The target is a bacterial transposase: MLIEDYFQQVQMLLASSAIVKIFNLDCDRRGMYEGFIRGKIDFPDNSFLYFREFVYTEISIDRKMYSYQYMNSQKDLIFRYDNTEHHRKLNLPTFPHHKHDGSEDNVIKSDAPFLAEVLNEVKKILG

The starting antibody Fv, with heavy (HC) and light (LC) chains each numbered sequentially: VH: QVQLQQSGPRLVRPSQTLSLTCAISGDSISTYRHYWSWIRQSPSRGLEWLGRTEVYYYGKNDYAVSVKSRITVNPDTSRNQFTLQLNSVTPEDTALYYCARGKYIGFVSYFDYWGQGTLVTVSS VL: QSALTQPASVSGSPGQSITISCTGTSSVNIGNNWISWYQQHPDKAPKVLLYDDNKRPSGVSSRFSGSKSGNTASLTISGLQAEDQADYHCSSYDGLGIWVFGGGTKLTVL

Here is the predicted structure of the unmutated complex.
């Protein structure tokens, strides 16, 4: 799909999500099928999600880099999914995909979720 | 030991371009989670963040709204340095200019290393 | 006009505690932003004291502490010493690549 179509899909996902109070997106087209997107999403309990992706969209949605970070209203880390290569020494079966669960130091395997799946995880936490 | 060494002219005439260079030692400009910023200080406005650069491939440059139409921050990976270019300067751009490293930890960022400062006067 | 509001000056006596406030505007809500604090002595570059509202980098005295409630962040300096006489700047990072600074606060130790 065109990168602008992908950006529109993300915007529509956030605008249609019942748990999203306010969101801000910054979209940067790098080519016809290539771009960067970042966002800040506020939830009704004052928790929030930051995310960023560098993505190719020609054949599939291929996230070369992503980070999804969910924090409570006190800015304590609840979870982060990312694919940085800083944790190679852990030899995770999902490397470079990993999850920080509950704290920065608790690094575990990751299913490499997309934004919609991350929002579903937040929805479960919200209750 | 991370060190930031600034260079560039200290006097610039109105309407010209202010150009400053920040050379990095003890770190690489290409470090993904490090941001490289320009910040200026004047008696009337205090500290003012101007803009930053990040390595292009996975990053984005950002600029303060007040200077966005006039500013460029460029990395030079081969020389391990970055530059400030501020176009069409006026006497209101007279300030002490700093370069600084922004450290990215998750989505947390602060400026942990600063250059020595360069006082730039814009005058005819 | 600074994006964040700080008092222009504060003063205290040696051994006392002082607090410096940093308040966002209606257009700059700092509740979900990351606050850092910088100390600046005359003719020196700023030096980070606190980041992420209340965390200290290695080598910063535990006399410096931070908090944030609603749209106001605070730096507290306990056990005030003569060397604490300096300018103090708050900074807010929005998580989307934008930093803003407060106008700065001059601390005088009497």
């Amino acid at each position: 799909m065109l990168i602008e179509d992908y950006f529109q899909q993300v915007q529509m996902l956030l605008a249609s999500s019942a748990i999203v109070k306010i969101f801000n997106l910054d979209c940067d087209r790098r080519g016809m099928y290539e771009g960067f997107i970042r966002g800040k999403i506020d939830f009704p309990d004052n928790s929030f999600l930051y995310f960023r992706e560098f993505v190719y969209t020609e054949i599939s949605i291929d996230r070369k880099m992503y980070s999804y970070q969910y924090m409570n209203s006190q800015k304590d880390l609840i979870f982060r999914y990312d694919n940085t290569e800083h944790h190679r020494k852990l030899n995770l079966p999902t490397f470079p995909h990993h999850k920080h669960d509950g704290s920065e130091d608790n690094v575990i395997k990751s299913d490499a979720p997309f934004l919609a799946e991350v929002l579903n995880e937040v929805k479960k936490i919200l209750g | 030991q991370v060190q930031l060494q600034q260079s560039g002219p200290r006097l610039v005439r109105p309407s010209q371009t202010l150009s400053l260079t920040c050379a990095i030692s003890g770190d690489s400009i290409s470090t993904y989670r490090h941001y490289w910023s320009w910040i200026r200080q004047s008696p009337s406005r205090g500290l003012e963040w101007l803009g930053r650069t990040e390595v292009y491939y996975y990053g984005k440059n950002d600029y303060a709204v007040s200077v966005k139409s006039r500013i460029t921050v460029n990395p030079d990976t081969s020389r391990n340095q970055f530059t400030l270019q501020l176009n069409s300067v006026t006497p209101e751009d007279t300030a002490l200019y700093y370069c600084a490293r922004g450290k990215y930890i998750g989505f947390v960022s602060y400026f942990d290393y600063w250059g020595q400062g360069t006082l730039v006067t814009v005058s005819s | 006009q600074s994006a964040l509001t700080q008092p222009a000056s504060v003063s205290g006596s040696p051994g006392q505690s002082i607090t410096i406030s940093c308040t966002g505007t209606s257009s700059v809500n700092i509740g979900n932003n990351w606050i850092s604090w910088y100390q600046q002595h005359p003719d020196k570059a700023p030096k980070v004291l606190l980041y992420d509202d209340n965390k200290r980098p290695s080598g910063v005295s535990s006399r410096f502490s931070g908090s944030k409630s609603g749209n106001t962040a605070s730096l507290t300096i306990s056990g005030l010493q003569a060397e604490d006489q300096a300018d103090y700047h708050c900074s807010s990072y929005d998580g989307l690549g934008i930093w803003v600074f407060g106008g700065g606060t001059k601390l005088t130790v009497l």

All structures and binding effects here are computed predictions, with no experimental measurements behind them.

If LC G95Q is made, the binder is predicted to bind the target worse. The glycine, in CDR-L3, only grazes target Y50, and the glutamine variant cannot be placed reliably. The loop may have little room for a side chain, but no contacts confirm that. The starting design remains the running best.

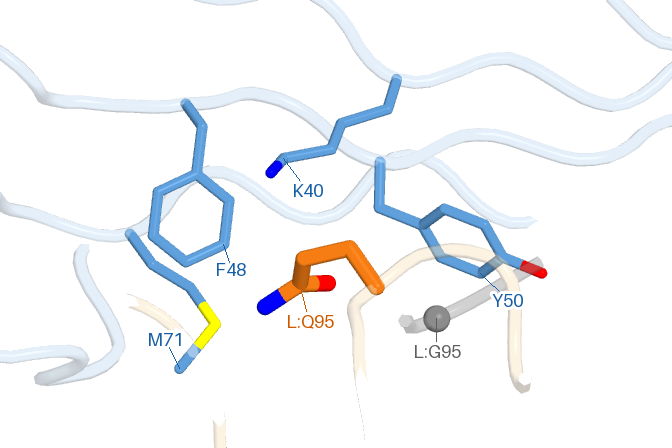
LC G95Q near target K40, F48, Y50 and M71, with the old residue gray, the new one orange and target residues blue. In every panel, a dashed line is a polar contact in that particular model; only those that persist from model to model count as bonds in the text.

Due to LC D52Y, the modelled interaction is undermined. The CDR-L2 aspartate sits at the edge of target K75, so its negative charge may be useful, although the tyrosine variant gives no trustworthy structure to check. The change is dropped.

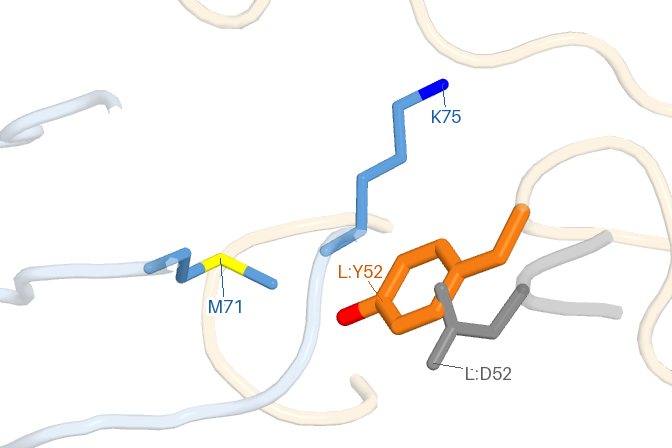
LC D52Y with target M71 and K75.

The next step is HC V108Q. Predicted verdict: gain. The CDR-H3 valine has no stable partner, whereas glutamine hydrogen-bonds to target Q69, plausibly because its longer side chain brings two amides together. Other contacts shift too, including a new salt bridge from HC R33 to target E104. This becomes the running best.

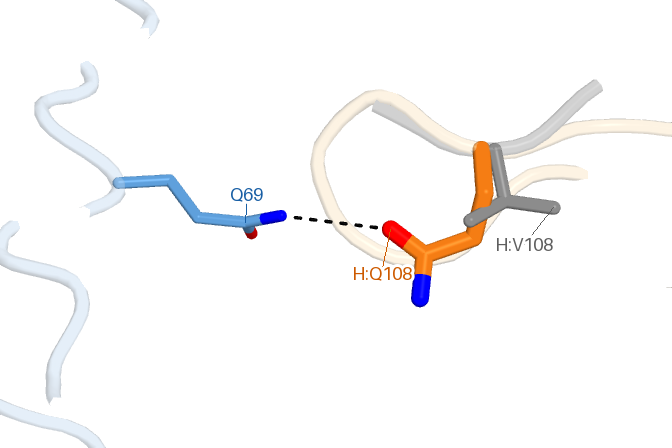
HC V108Q with target Q69.

If HC Y32S/K60Y and LC N32D are made, the binder is expected to bind about equally well. HC S32 gives up the tyrosine's contacts with target T84 and H86. HC Y60 replaces a positive charge near target R38 with packing and a hydrogen bond, and LC D32 forms a salt bridge with target K40. Gains and losses may cancel, and the running best stands.

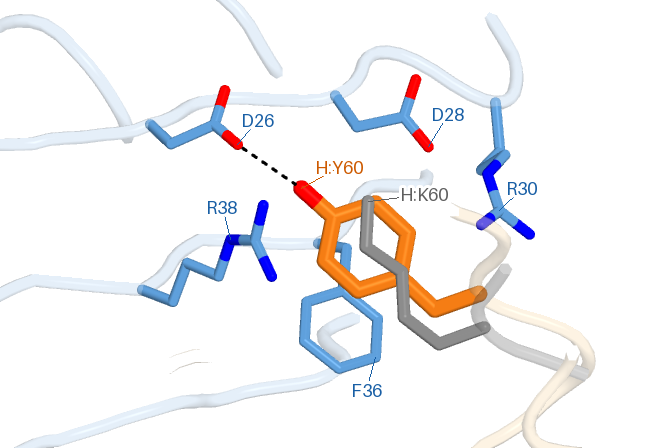
HC K60Y with target D26, D28, R30, F36 and R38.

With HC G59V and LC W34F/L96F, the computed interaction is essentially undisturbed. HC V59 makes a backbone hydrogen bond to target R30, LC F34 trades target Y50 and M71 for F48 and K75, and LC F96 spreads onto target N24, L25, D26 and K40. Meanwhile HC F107 loses target F51 and R52, perhaps offsetting the added packing. None of these changes is kept.

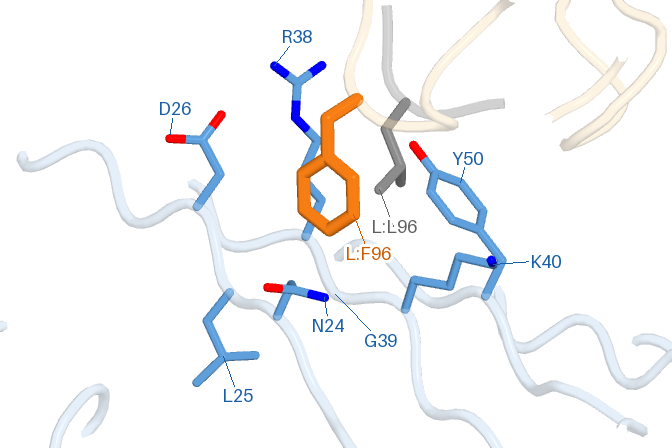
LC L96F with target N24 to D26, R38 to K40, and Y50.

Next comes HC Y58H with LC G95Q/L96Y. Predicted verdict: large loss. Beforehand, HC Y58 lies against target F54, K64 and M65, and LC L96 against target R38, G39 and Y50. Afterwards there is no dependable model of the complex. LC G95Q is unfavorable alone, but the other changes may contribute, and all are discarded.

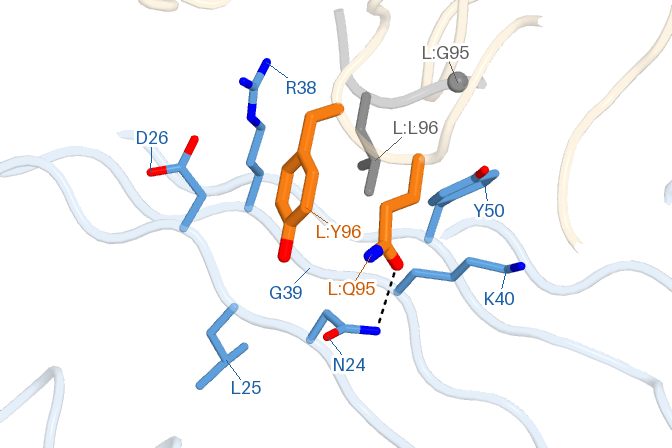
LC G95Q/L96Y with target N24 to D26, R38 to K40, and Y50.

If LC N32D is made alone, predicted binding stays about the same. The CDR-L1 asparagine only skims the target. Aspartate pairs with target K40 but also approaches target D42, so attraction and repulsion may balance. The running best is unchanged.

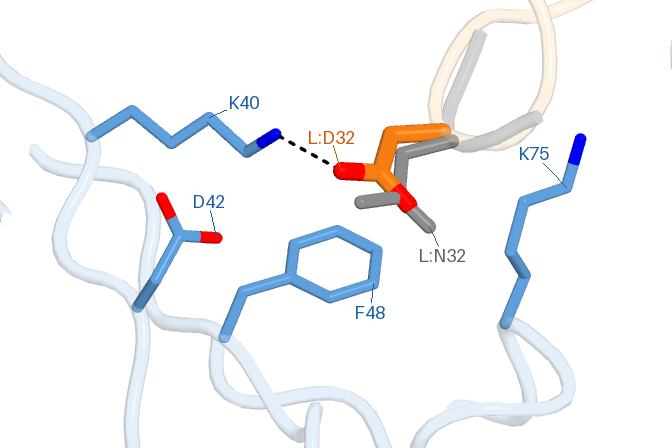
LC N32D with target K40, D42, F48 and K75.

Due to HC R33E/Y104Q and LC N32D, the predicted interaction is greatly reinforced. HC E33 forfeits the salt bridge with target E104 but removes a positive charge beside target R80. HC 104 only brushes target R52 before and after, while the HC G106 backbone gains a hydrogen bond to that arginine. LC D32 again lies near target K40 and D42. Since it is neutral alone, the HC changes probably matter, perhaps by easing repulsion, though neither is isolated. All three enter the running best.

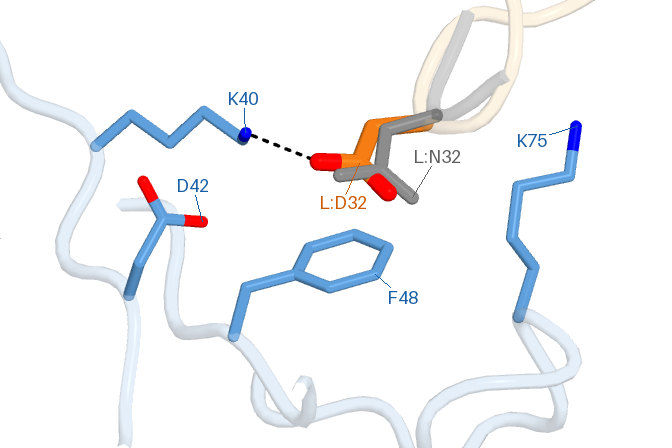
LC N32D among target K40, D42, F48 and K75.

The following step is LC D52L. Computed verdict: loss. Leucine gives up the aspartate's glancing contact with target K75 and finds no replacement. Tyrosine also fares worse here, which suggests that an acid near this lysine helps even without a direct salt bridge. The aspartate stays.

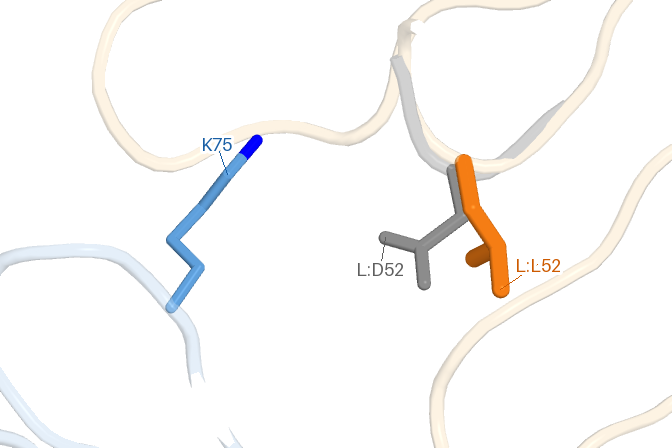
LC D52L with target K75.

If HC Y35D/Y57F/Y58L is made, the binder is predicted to bind worse. HC D35 loses a faint contact with target R52. HC F57 still packs against that arginine but, lacking the hydroxyl, no longer hydrogen-bonds to it, and the HC G106 bond goes too. HC L58 keeps target F54 and M65 but loses K64. A looser hold on target R52 is one plausible cause, and the set is rejected.

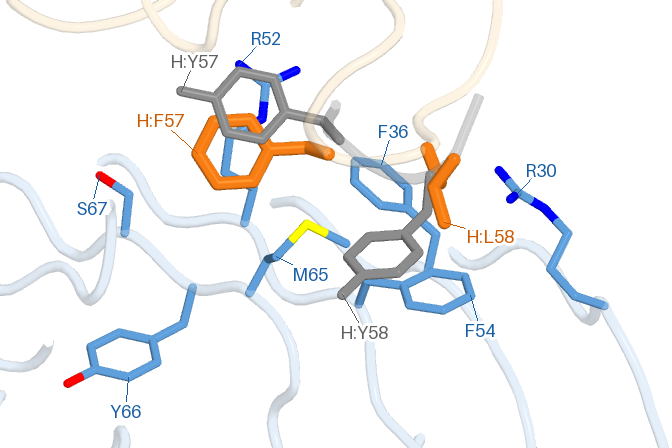
HC Y57F/Y58L with target R30, R52, F54, M65, Y66 and S67.

Due to HC Y32N/Y35F and LC W34Y, the modelled interaction is severely undermined. HC N32 merely grazes target H86, where tyrosine packs, and HC F35 has no lasting contact. LC Y34, smaller than tryptophan, keeps target Y50 but loses M71, while HC Y58 comes off target M65. Thinner packing at several sites may explain the drop, and the running best stands.

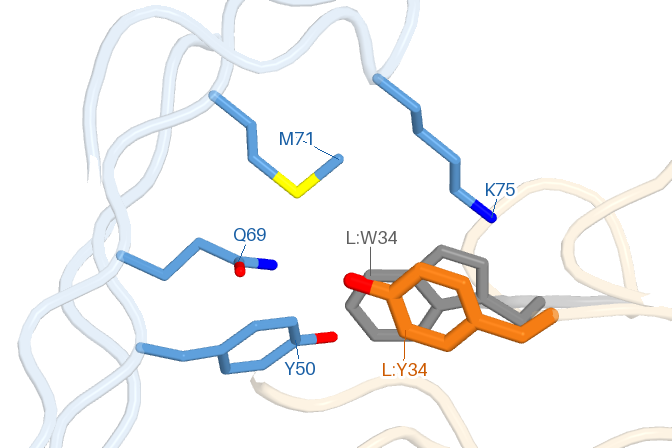
LC W34Y with target Y50, Q69, M71 and K75.

Then comes HC F107W. Predicted verdict: loss. Phenylalanine nestles among target Y50, F51, R52, S67 and Q69. Tryptophan keeps all but S67, and the backbone bond from HC G106 to target R52 disappears. The larger ring probably nudges CDR-H3 out of place, so phenylalanine is retained.

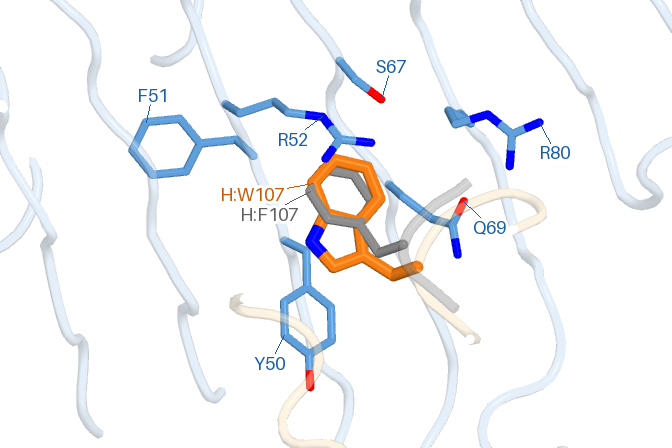
HC F107W with target Y50, F51, R52, S67, Q69 and R80.

If HC Y32S is made alone, the binder is expected to bind better. Serine drops the packing against target H86 and makes no steady contact itself, but HC Y56 now rests on target M65 and HC Q104 hydrogen-bonds to target R52. The benefit seems indirect, perhaps from neighboring loops settling, and may depend on context, since the earlier combination containing this change is neutral. This becomes the running best.

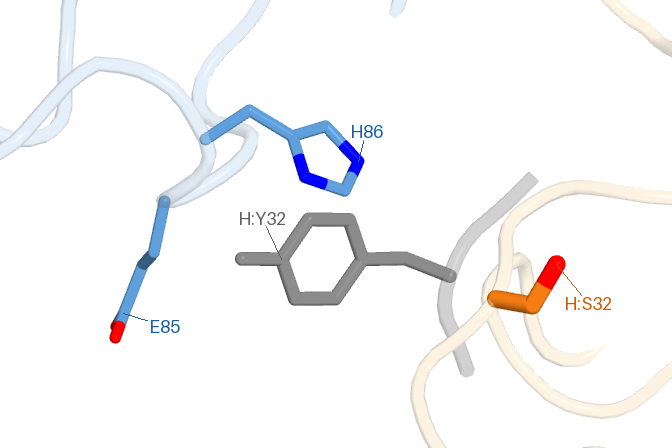
HC Y32S with target E85 and H86.

Due to HC Q108P and LC G31Y/D53I, the computed interaction is badly undermined. HC P108 loses the hydrogen bond to target Q69, and LC I53 the salt bridge with target K75, which LC 31 hardly touches either way. HC Q104 and G106 also release target R52, possibly because proline constrains the loop. The blame cannot be apportioned, and none of the changes is kept.

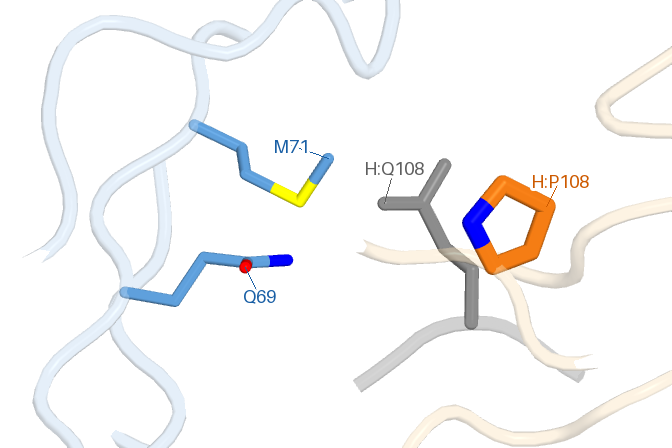
HC Q108P with target Q69 and M71.

The best design overall carries HC Y32S/R33E/Y104Q/V108Q and LC N32D, has a confidently modelled interface, and is predicted to bind far better than the start: VH: QVQLQQSGPRLVRPSQTLSLTCAISGDSISTSEHYWSWIRQSPSRGLEWLGRTEVYYYGKNDYAVSVKSRITVNPDTSRNQFTLQLNSVTPEDTALYYCARGKQIGFQSYFDYWGQGTLVTVSS VL: QSALTQPASVSGSPGQSITISCTGTSSVNIGDNWISWYQQHPDKAPKVLLYDDNKRPSGVSSRFSGSKSGNTASLTISGLQAEDQADYHCSSYDGLGIWVFGGGTKLTVL

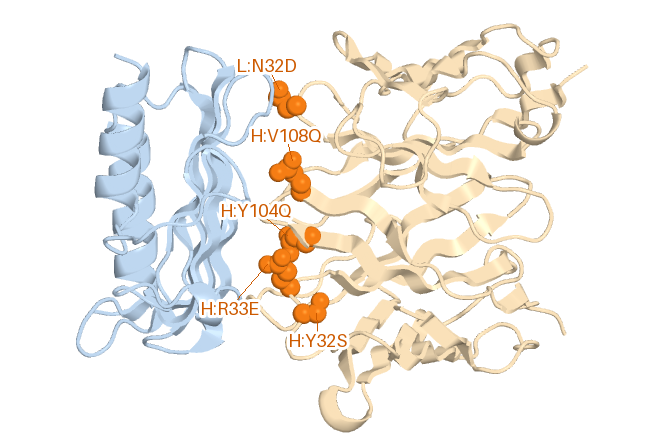
The final complex, with the target pale blue, the binder pale orange and side chains that differ from the start as orange spheres.

The predictions favor a binder that covers the target's strands with aromatic rings and satisfies their polar side chains. In CDR-H3, that means phenylalanine at HC 107, glutamine at HC 108 for target Q69, and hydrogen bonds to target R52 from HC Q104 and the HC G106 backbone. Alongside, HC Y57 also bonds to that arginine, while HC Y56 and Y58 cover target M65. LC W34 and L96 flank target Y50, and acids at LC 52 and 53 appear to suit target K75. A small serine is favored at HC 32, and glutamate at HC 33 as part of a combination.

The predictions disfavor a larger ring at HC 107, glutamine for the glycine at LC 95, bulky neutral residues at LC 52, and combinations that strip polar contacts from target R52, Q69 and K75. Extra contacts at HC 60, LC 32 or LC 96 are no assurance of better predicted binding.